Side-chain changes in a minibinder against a Clostridiales metal-binding protein

The target, a metal-binding protein from Clostridiales Family XVII Incertae Sedis, or possibly one domain of it: MYIRVVDVKKWAGREEHQHFFEEWPAVVQERTEYPLQGLAELDVNVRNTGRALIAEIAGKAHVQAVCARCLESFDLVIPFSTVEEFREEPGASDPDQDYYRFQGDKIFLDDIVADAFGVSVPYAPYCRPDCQGLCPHCGANLNVETCNCQEPHDSRWSLLEQLKFPDDPSSSDH

The starting 70-residue minibinder: SLMERFIPYMLFRGLQSINQLRIYLRHLVRPYFRENGIKFDFVEALEFAKNYLYEKYGKEFIEELEKNDQ

Predicted structure:
Amino acid sequence: MYIRVVDVKKWAGREEHQHFFEEWPAVVQERTEYPLQGLAELDVNVRNTGRALIAEIAGKAHVQAVCARCLESFDLVIPFSTVEEFREEPGASDPDQDYYRFQGDKIFLDDIVADAFGVSVPYAPYCRPDCQGLCPHCGANLNVETCNCQEPHDSRWSLLEQLKFPDDPSSSDH
Amino acid sequence: SLMERFIPYMLFRGLQSINQLRIYLRHLVRPYFRENGIKFDFVEALEFAKNYLYEKYGKEFIEELEKNDQ
């Protein structure tokens, strides 16, 4: 997966945009926690600041996920984005620097997409924001049935409600 | 500091290599700093995180992360 920069690199202020609708890069398929569904869909905008090329990358992935509350399989759409700097310099990129080196007419996006997508996968995805989960006693899926096992005054529920989870949907991590 | 909040979160999500640390800095920390108008310097952040992990978990932990890098 790459975008041509032959024109955009010539002058400061130039931009190039490309829409991608193609097979996911092998590195993304190899690293995914959940099976990818369908093709990669991304929008890439490259602009020349005079000093560097700035690539704005935005995409979304469809995956077959498992709900962390009710354990049902569901289709999850994972949006991801990143902004990366490219400098036309010889040699391999230094991973300890906050920019990538490139030579010639192309910038390659495979590893950047893999990294940005990988971080965007939620630790504990929910099939819906208000998923009721499973009864801790009988394992019933409370989204589709009810049971008498789930009493409001069960002390086990009170203890669980006191726990904080970093991957709670209300948590913000960009 | 904000970095001292992010490092435990990275460990919780899984931190197995220095390359994973770089990924978290670029795709978790950097966007958060930029969205909140906070200056982000990747080189300084990487050195801070390595030093924090060294002081808190020792040399052997850092060496294992470096060993797993690749």
């Amino acid at each position: 997966m790459y975008i041509r920069v032959v024109d955009v690199k010539k002058w400061a202020g130039r931009e190039e945009h490309q829409h991608f609708f193609e097979e996911w890069p092998a590195v993304v398929q190899e690293r995914t926690e959940y099976p990818l569904q369908g093709l990669a869909e991304l929008d890439v905008n490259v602009r020349n600041t005079g000093r560097a090329l700035i690539a704005e990358i935005a995409g979304k992935a469809h995956v077959q996920a498992v709900c962390a509350r009710c354990l049902e399989s569901f289709d999850l759409v994972i949006p991801f984005s990143t902004v990366e700097e490219f400098r036309e310099e010889p040699g391999a990129s230094d991973p300890d620097q906050d920019y990538y080196r490139f030579q010639g007419d192309k910038i390659f996006l495979d590893d950047i997409v893999a990294d940005a997508f990988g971080v965007s996968v939620p630790y504990a995805p929910y099939c819906r924001p208000d998923c009721q989960g499973l009864c801790p006693h009988c394992g019933a899926n409370l989204n589709v049935e009810t049971c008498n096992c789930q009493e409001p005054h069960d002390s086990r529920w009170s203890l669980l409600e006191q726990l904080k989870f970093p991957d709670d949907p209300s948590s913000s991590d960009h | 500091s904000l970095m001292e909040r992010f490092i435990p979160y990275m460990l919780f999500r899984g931190l197995q290599s220095i390359n994973q640390l770089r990924i978290y800095l670029r795709h978790l920390v950097r966007p958060y700093f930029r969205e909140n108008g906070i200056k982000f310097d990747f080189v300084e952040a990487l050195e801070f995180a390595k030093n924090y992990l060294y002081e808190k978990y020792g040399k052997e932990f850092i060496e294992e992360l470096e060993k797993n890098d690749q």

The site on the target comprised a strand (T82 to E84), an acidic loop (P95 to D98), nearby Y100, and a helical stretch from D115 leading to Y123. The binder faced it with its second helix, flanked by the first and third. All structures were computed, and whether a change helped or hurt binding was predicted, never checked by measurement. Each mutant was built on and compared with the best design so far, the template. Changed positions always belong to the binder.

The first mutant combined R to K at position 5, away from the target, with F to Y at 42, where the ring lay against target D96, Q97 and D98. Predicted binding was stronger, and this became the template. Y42 kept that packing and added a hydrogen bond to the target's P95 backbone, while binder R26 traded its salt bridge with target D98 for a bond to target Y100. The hydroxyl plausibly suited this polar loop, though its effect was not isolated.

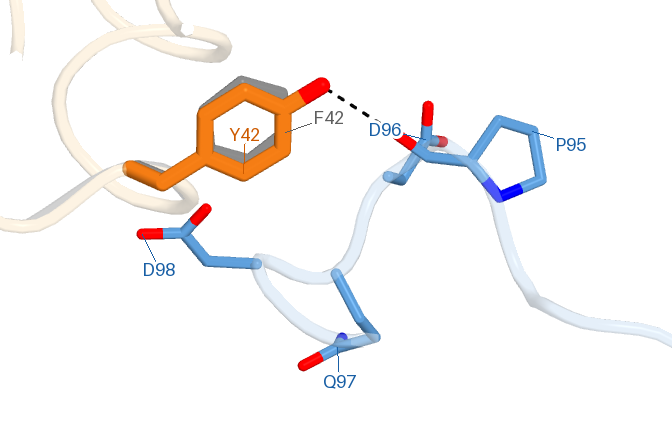
F to Y at 42 beside target P95 to D98, with the old side chain gray, the new one orange and target residues blue. The close-ups each come from a single predicted structure, whose polar contacts are dashed; the description keeps to bonds found in a majority of the models.

Next came S to D at position 1, L to I at 2 and F to Y at 40. Only F40 had reached the target, grazing D98. The predicted effect was positive, and all three were kept. No new side chain made a lasting contact, but binder R13, already bonded to the target backbone at V119, gained a bond at V121. The contacts did not reveal which change mattered.

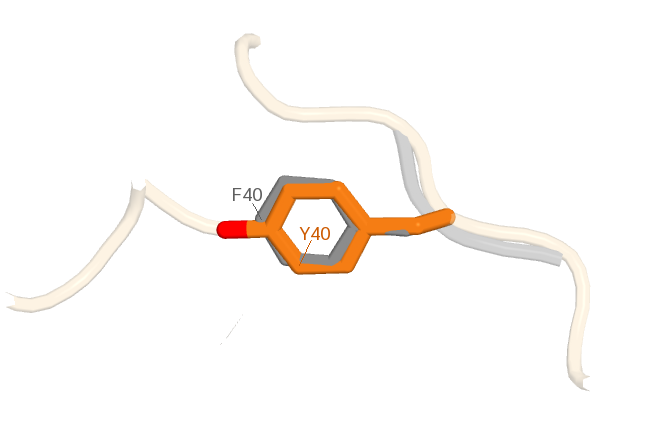
F to Y at 40, the old binder overlaid on the new pose, with no target residue near enough to draw.

L to A at position 11 was paired with R to A at 34. L11 had been clear of the target, and R34 had brushed its V83 and D98. Predicted binding weakened, so the template stayed. Neither alanine engaged the target. Losing a positive charge near the acidic loop, or some packing within the binder, may have been responsible.

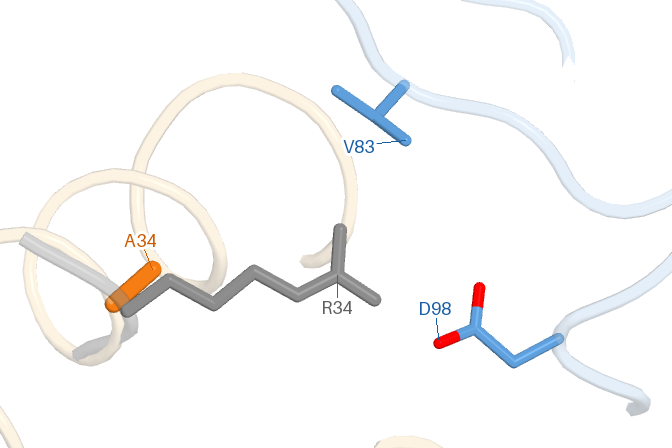
R to A at 34, with target V83 and D98.

Another mutant carried P to K at position 8, outside the interface, and L to F at 28, which rested on target V119. The predicted effect was negative, and both were dropped. F28 still packed on V119, and binder R34 even gained a salt bridge to target D98, so the contacts left the decline unexplained.

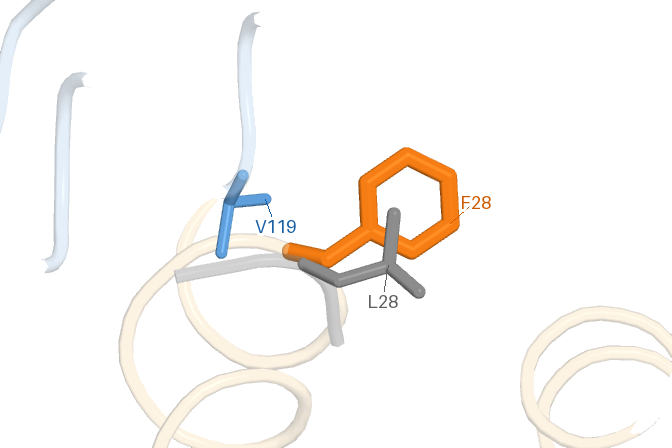
L to F at 28, with target V119.

R to L at position 13 came with I to H at 23. R13 had bonded to the target backbone at V119 and V121, and I23 had packed against target D115. Predicted binding was far weaker, and the mutant was discarded. It could not be placed reliably on the target. Leucine cannot make arginine's side-chain hydrogen bonds, and histidine may have fitted poorly in isoleucine's place.

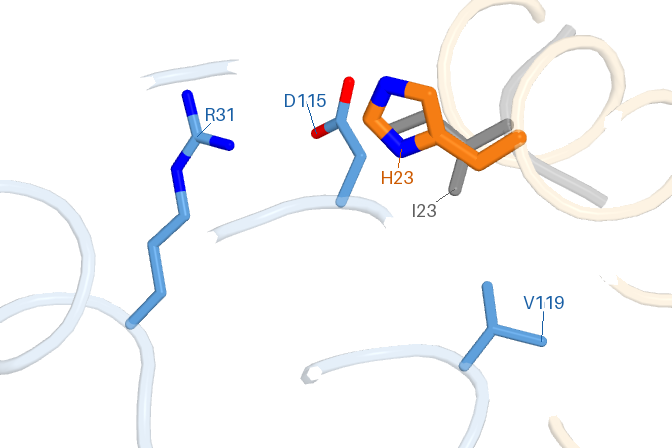
I to H at 23, with target R31, D115 and V119.

F to E at position 12 and I to M at 18 followed. F12 had leaned on target Y123 and F165, while I18 had no regular partner there. Predicted binding strengthened, making this the new template. E12 only skimmed Y123 and M18 stayed clear, but binder R13 now packed on target V119 and also bonded to the G118 backbone. Removing the ring perhaps let the arginine settle closer, although methionine could have contributed.

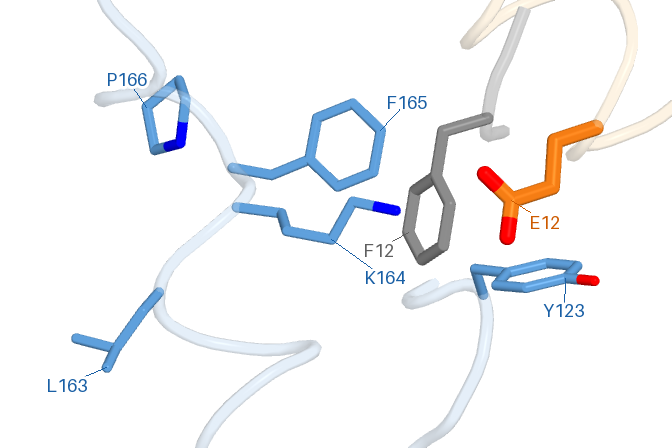
F to E at 12, with target Y123 and L163 to P166.

Two tyrosines were then introduced, K to Y at position 5, off the interface, and L to Y at 28, by now only lightly touching target V119. The predicted effect was negative, and neither was retained. Y28 packed on V119, while binder R13 lost its own packing there and its bonds to target G118 and V119. Both rings tried at 28 had accompanied weaker predictions, suggesting that bulk there was unhelpful.

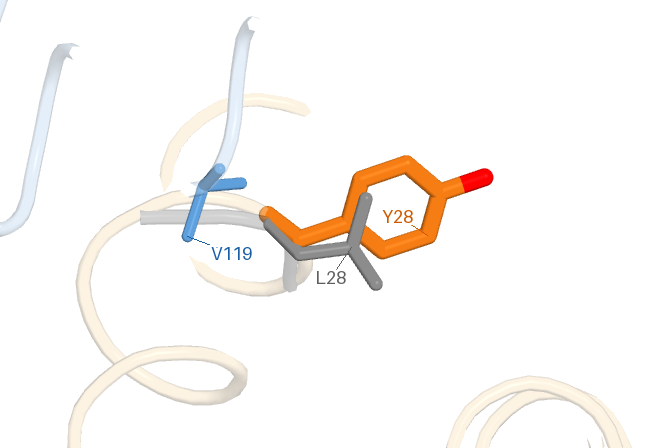
L to Y at 28, with target V119.

K to Y at position 5 was also combined with R to L at 30. Unlike the uninvolved K5, R30 had hydrogen-bonded to target T82 and formed salt bridges with E84 and D98. Predicted binding fell steeply, leaving the template in place. L30 found no partner and the binder shifted, its R26 abandoning bonds to target P95 and Y100 and pairing with E84. Leucine was probably a poor match for the carboxylates that arginine had bridged.

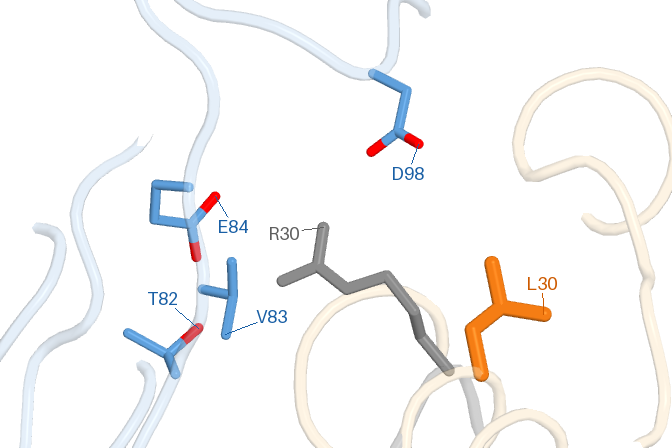
R to L at 30, with target T82, V83, E84 and D98.

H to F at position 27 went with Y to I at 42. H27 had bonded to target T82 while packing on it and on D115, A116 and V119; Y42 had lain along the acidic loop, bonded to the target's P95 backbone. The predicted effect was strongly negative, and the pair was rejected. F27 kept the packing and reached target E84, and I42 still met D96 and Q97, but both hydrogen bonds were gone, as was binder R26's bond to P95. Fresh packing elsewhere seemingly could not replace them.

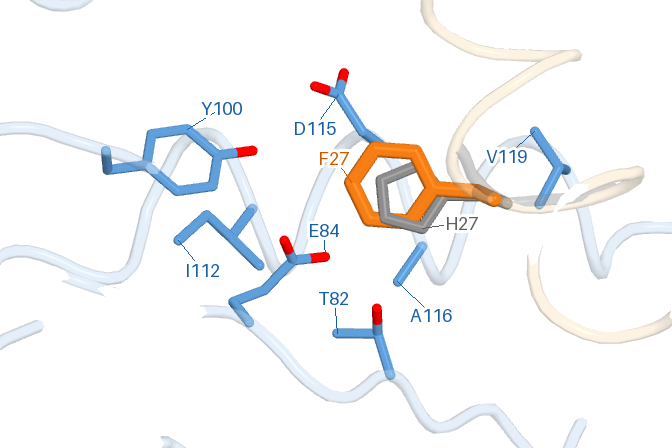
H to F at 27, with target T82, E84, D115, A116 and V119 among its neighbors.

The next mutant had K to E at position 5, P to S at 8 and V to F at 43. Of the old residues, only V43 had approached the target, at D96 and Q97. Predicted binding was essentially unchanged, and the template stood. F43 merely grazed target D96 and the others stayed clear, suggesting tolerant, peripheral positions.

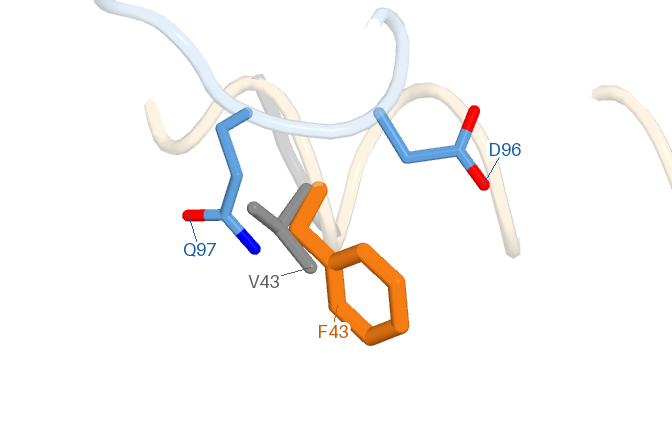
V to F at 43, with target D96 and Q97.

R to L at position 13 returned, alongside K to R at 5 and K to E at 56. The lysines had been off the interface, whereas R13 had held the target backbone at G118, V119 and V121. Predicted binding was weaker, and nothing was carried forward. L13 had no lasting contact, though binder L28 packed on target V119. The missing backbone bonds were the likeliest cause, consistent with the earlier L13 mutant.

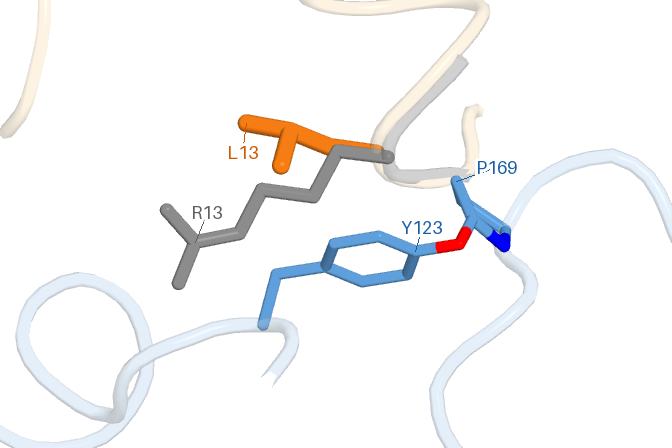
R to L at 13, the old binder overlaid on the new pose, with target Y123 and P169.

K to R at position 5, which touched nothing on the target, and Y to F at 42, bonded to the target's P95 backbone, restored two starting residues. The predicted effect was negative, so K5 and Y42 remained. F42 preserved the loop packing without the bond, and binder R26 switched from target Y100 back to D98. This mirrored the first mutant and again pointed to the hydroxyl, although position 5 had changed both times.

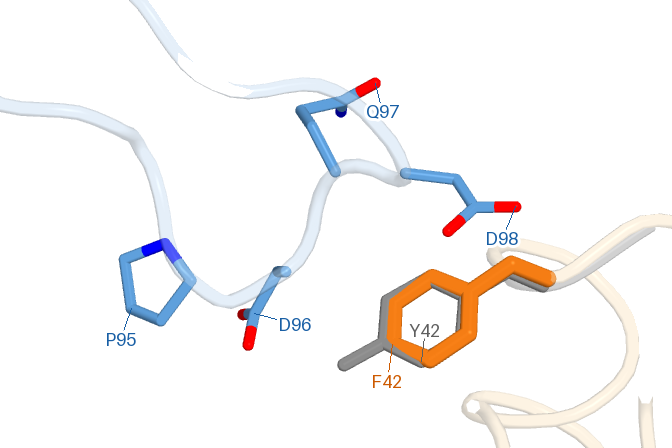
Y to F at 42, with target P95 to D98.

K to D at position 5, E to M at 12 and R to A at 22 were tried together. K5 had been free, E12 had skimmed target Y123, and R22 had packed on target P95 while pairing with D96. Predicted binding was much weaker, and the template was kept. M12 packed on Y123, but A22 reached nothing, and binder R26 lost its P95 bond while pairing with target D98. A loosened hold on the acidic loop probably dominated.

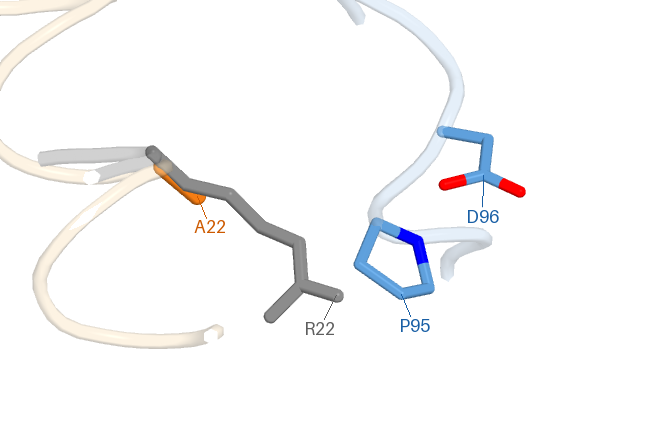
R to A at 22, with target P95 and D96.

R to H at position 30, the link to target T82, E84 and D98, was joined by Y to N at 52, outside the interface. The predicted effect was severely negative, and both were set aside. No dependable binding arrangement emerged. Histidine, shorter and mostly uncharged, likely failed to span the carboxylates, as leucine had, though losing Y52 might also have disturbed the fold.

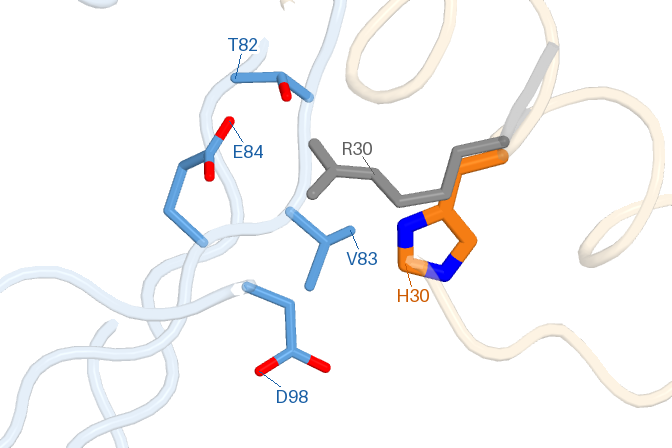
R to H at 30, with target T82, V83, E84 and D98.

E to D at position 4, remote from the target, accompanied R to V at 22, the partner of target P95 and D96. Predicted binding dropped sharply, and the template did not change. V22 just brushed P95, the salt bridge vanished, and binder R26 again lost its P95 bond and paired with target D98. The same pattern with alanine and valine suggested that R22's reach and charge helped position its neighbor.

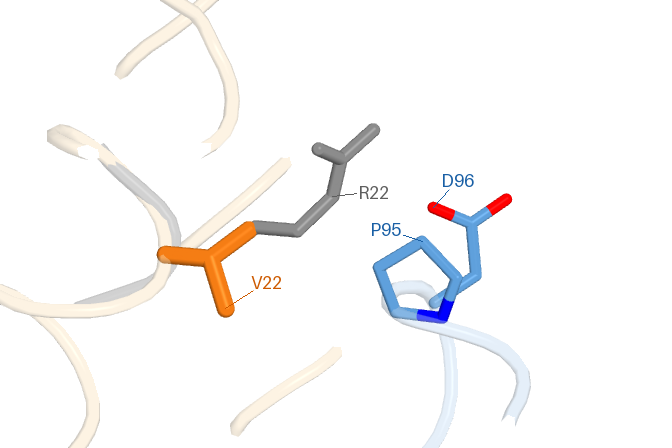
R to V at 22, with target P95 and D96.

E to F at position 12, at the edge of target Y123, was combined with I to Y at 23, which sat against target D115. Predicted binding was far weaker, and neither change was adopted. The complex could not be modelled with confidence. Because earlier templates had accommodated F12, suspicion fell on Y23, which, like histidine, may have put a ring where there was little room.

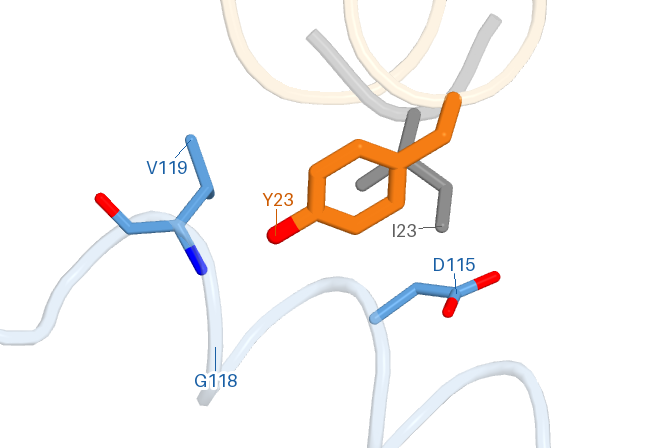
I to Y at 23, with target D115, G118 and V119.

The best design was the sixth mutant, carrying D1, I2, K5, E12, M18, Y40 and Y42. Its interface was modelled confidently, and its predicted binding was far stronger than at the start.

Its sequence: DIMEKFIPYMLERGLQSMNQLRIYLRHLVRPYFRENGIKYDYVEALEFAKNYLYEKYGKEFIEELEKNDQ

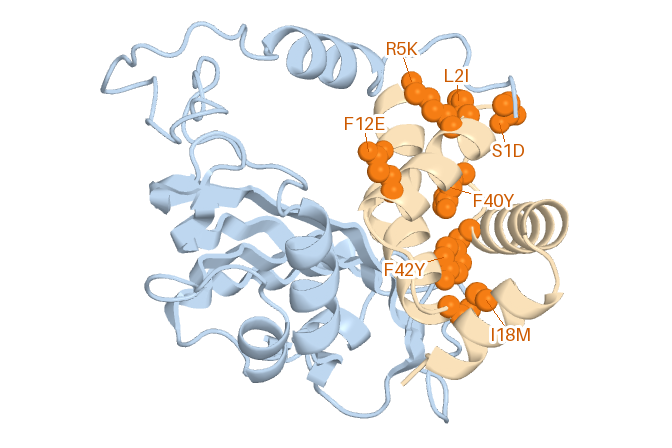
The final complex, target pale blue and binder pale orange, with side chains differing from the start as orange spheres.

The predictions favored long, positively charged binder side chains facing the target's acids, with R22 at D96 and R30 between E84 and D98. They also favored hydrogen-bond donors, with R13 on the target backbone at G118, V119 and V121, H27 at T82, and Y42 at the P95 backbone. Binder R26, never itself changed, bonded to target P95, Q97 and Y100, while binder I23 and L46 packed on target D115 and D96 respectively. Since changes always came in groups, these preferences remained inferences. The predictions argued against shortening the arginines at 13, 22 and 30, placing rings at 23 or 28, and giving up the polar groups at 27 and 42 for purely hydrophobic packing.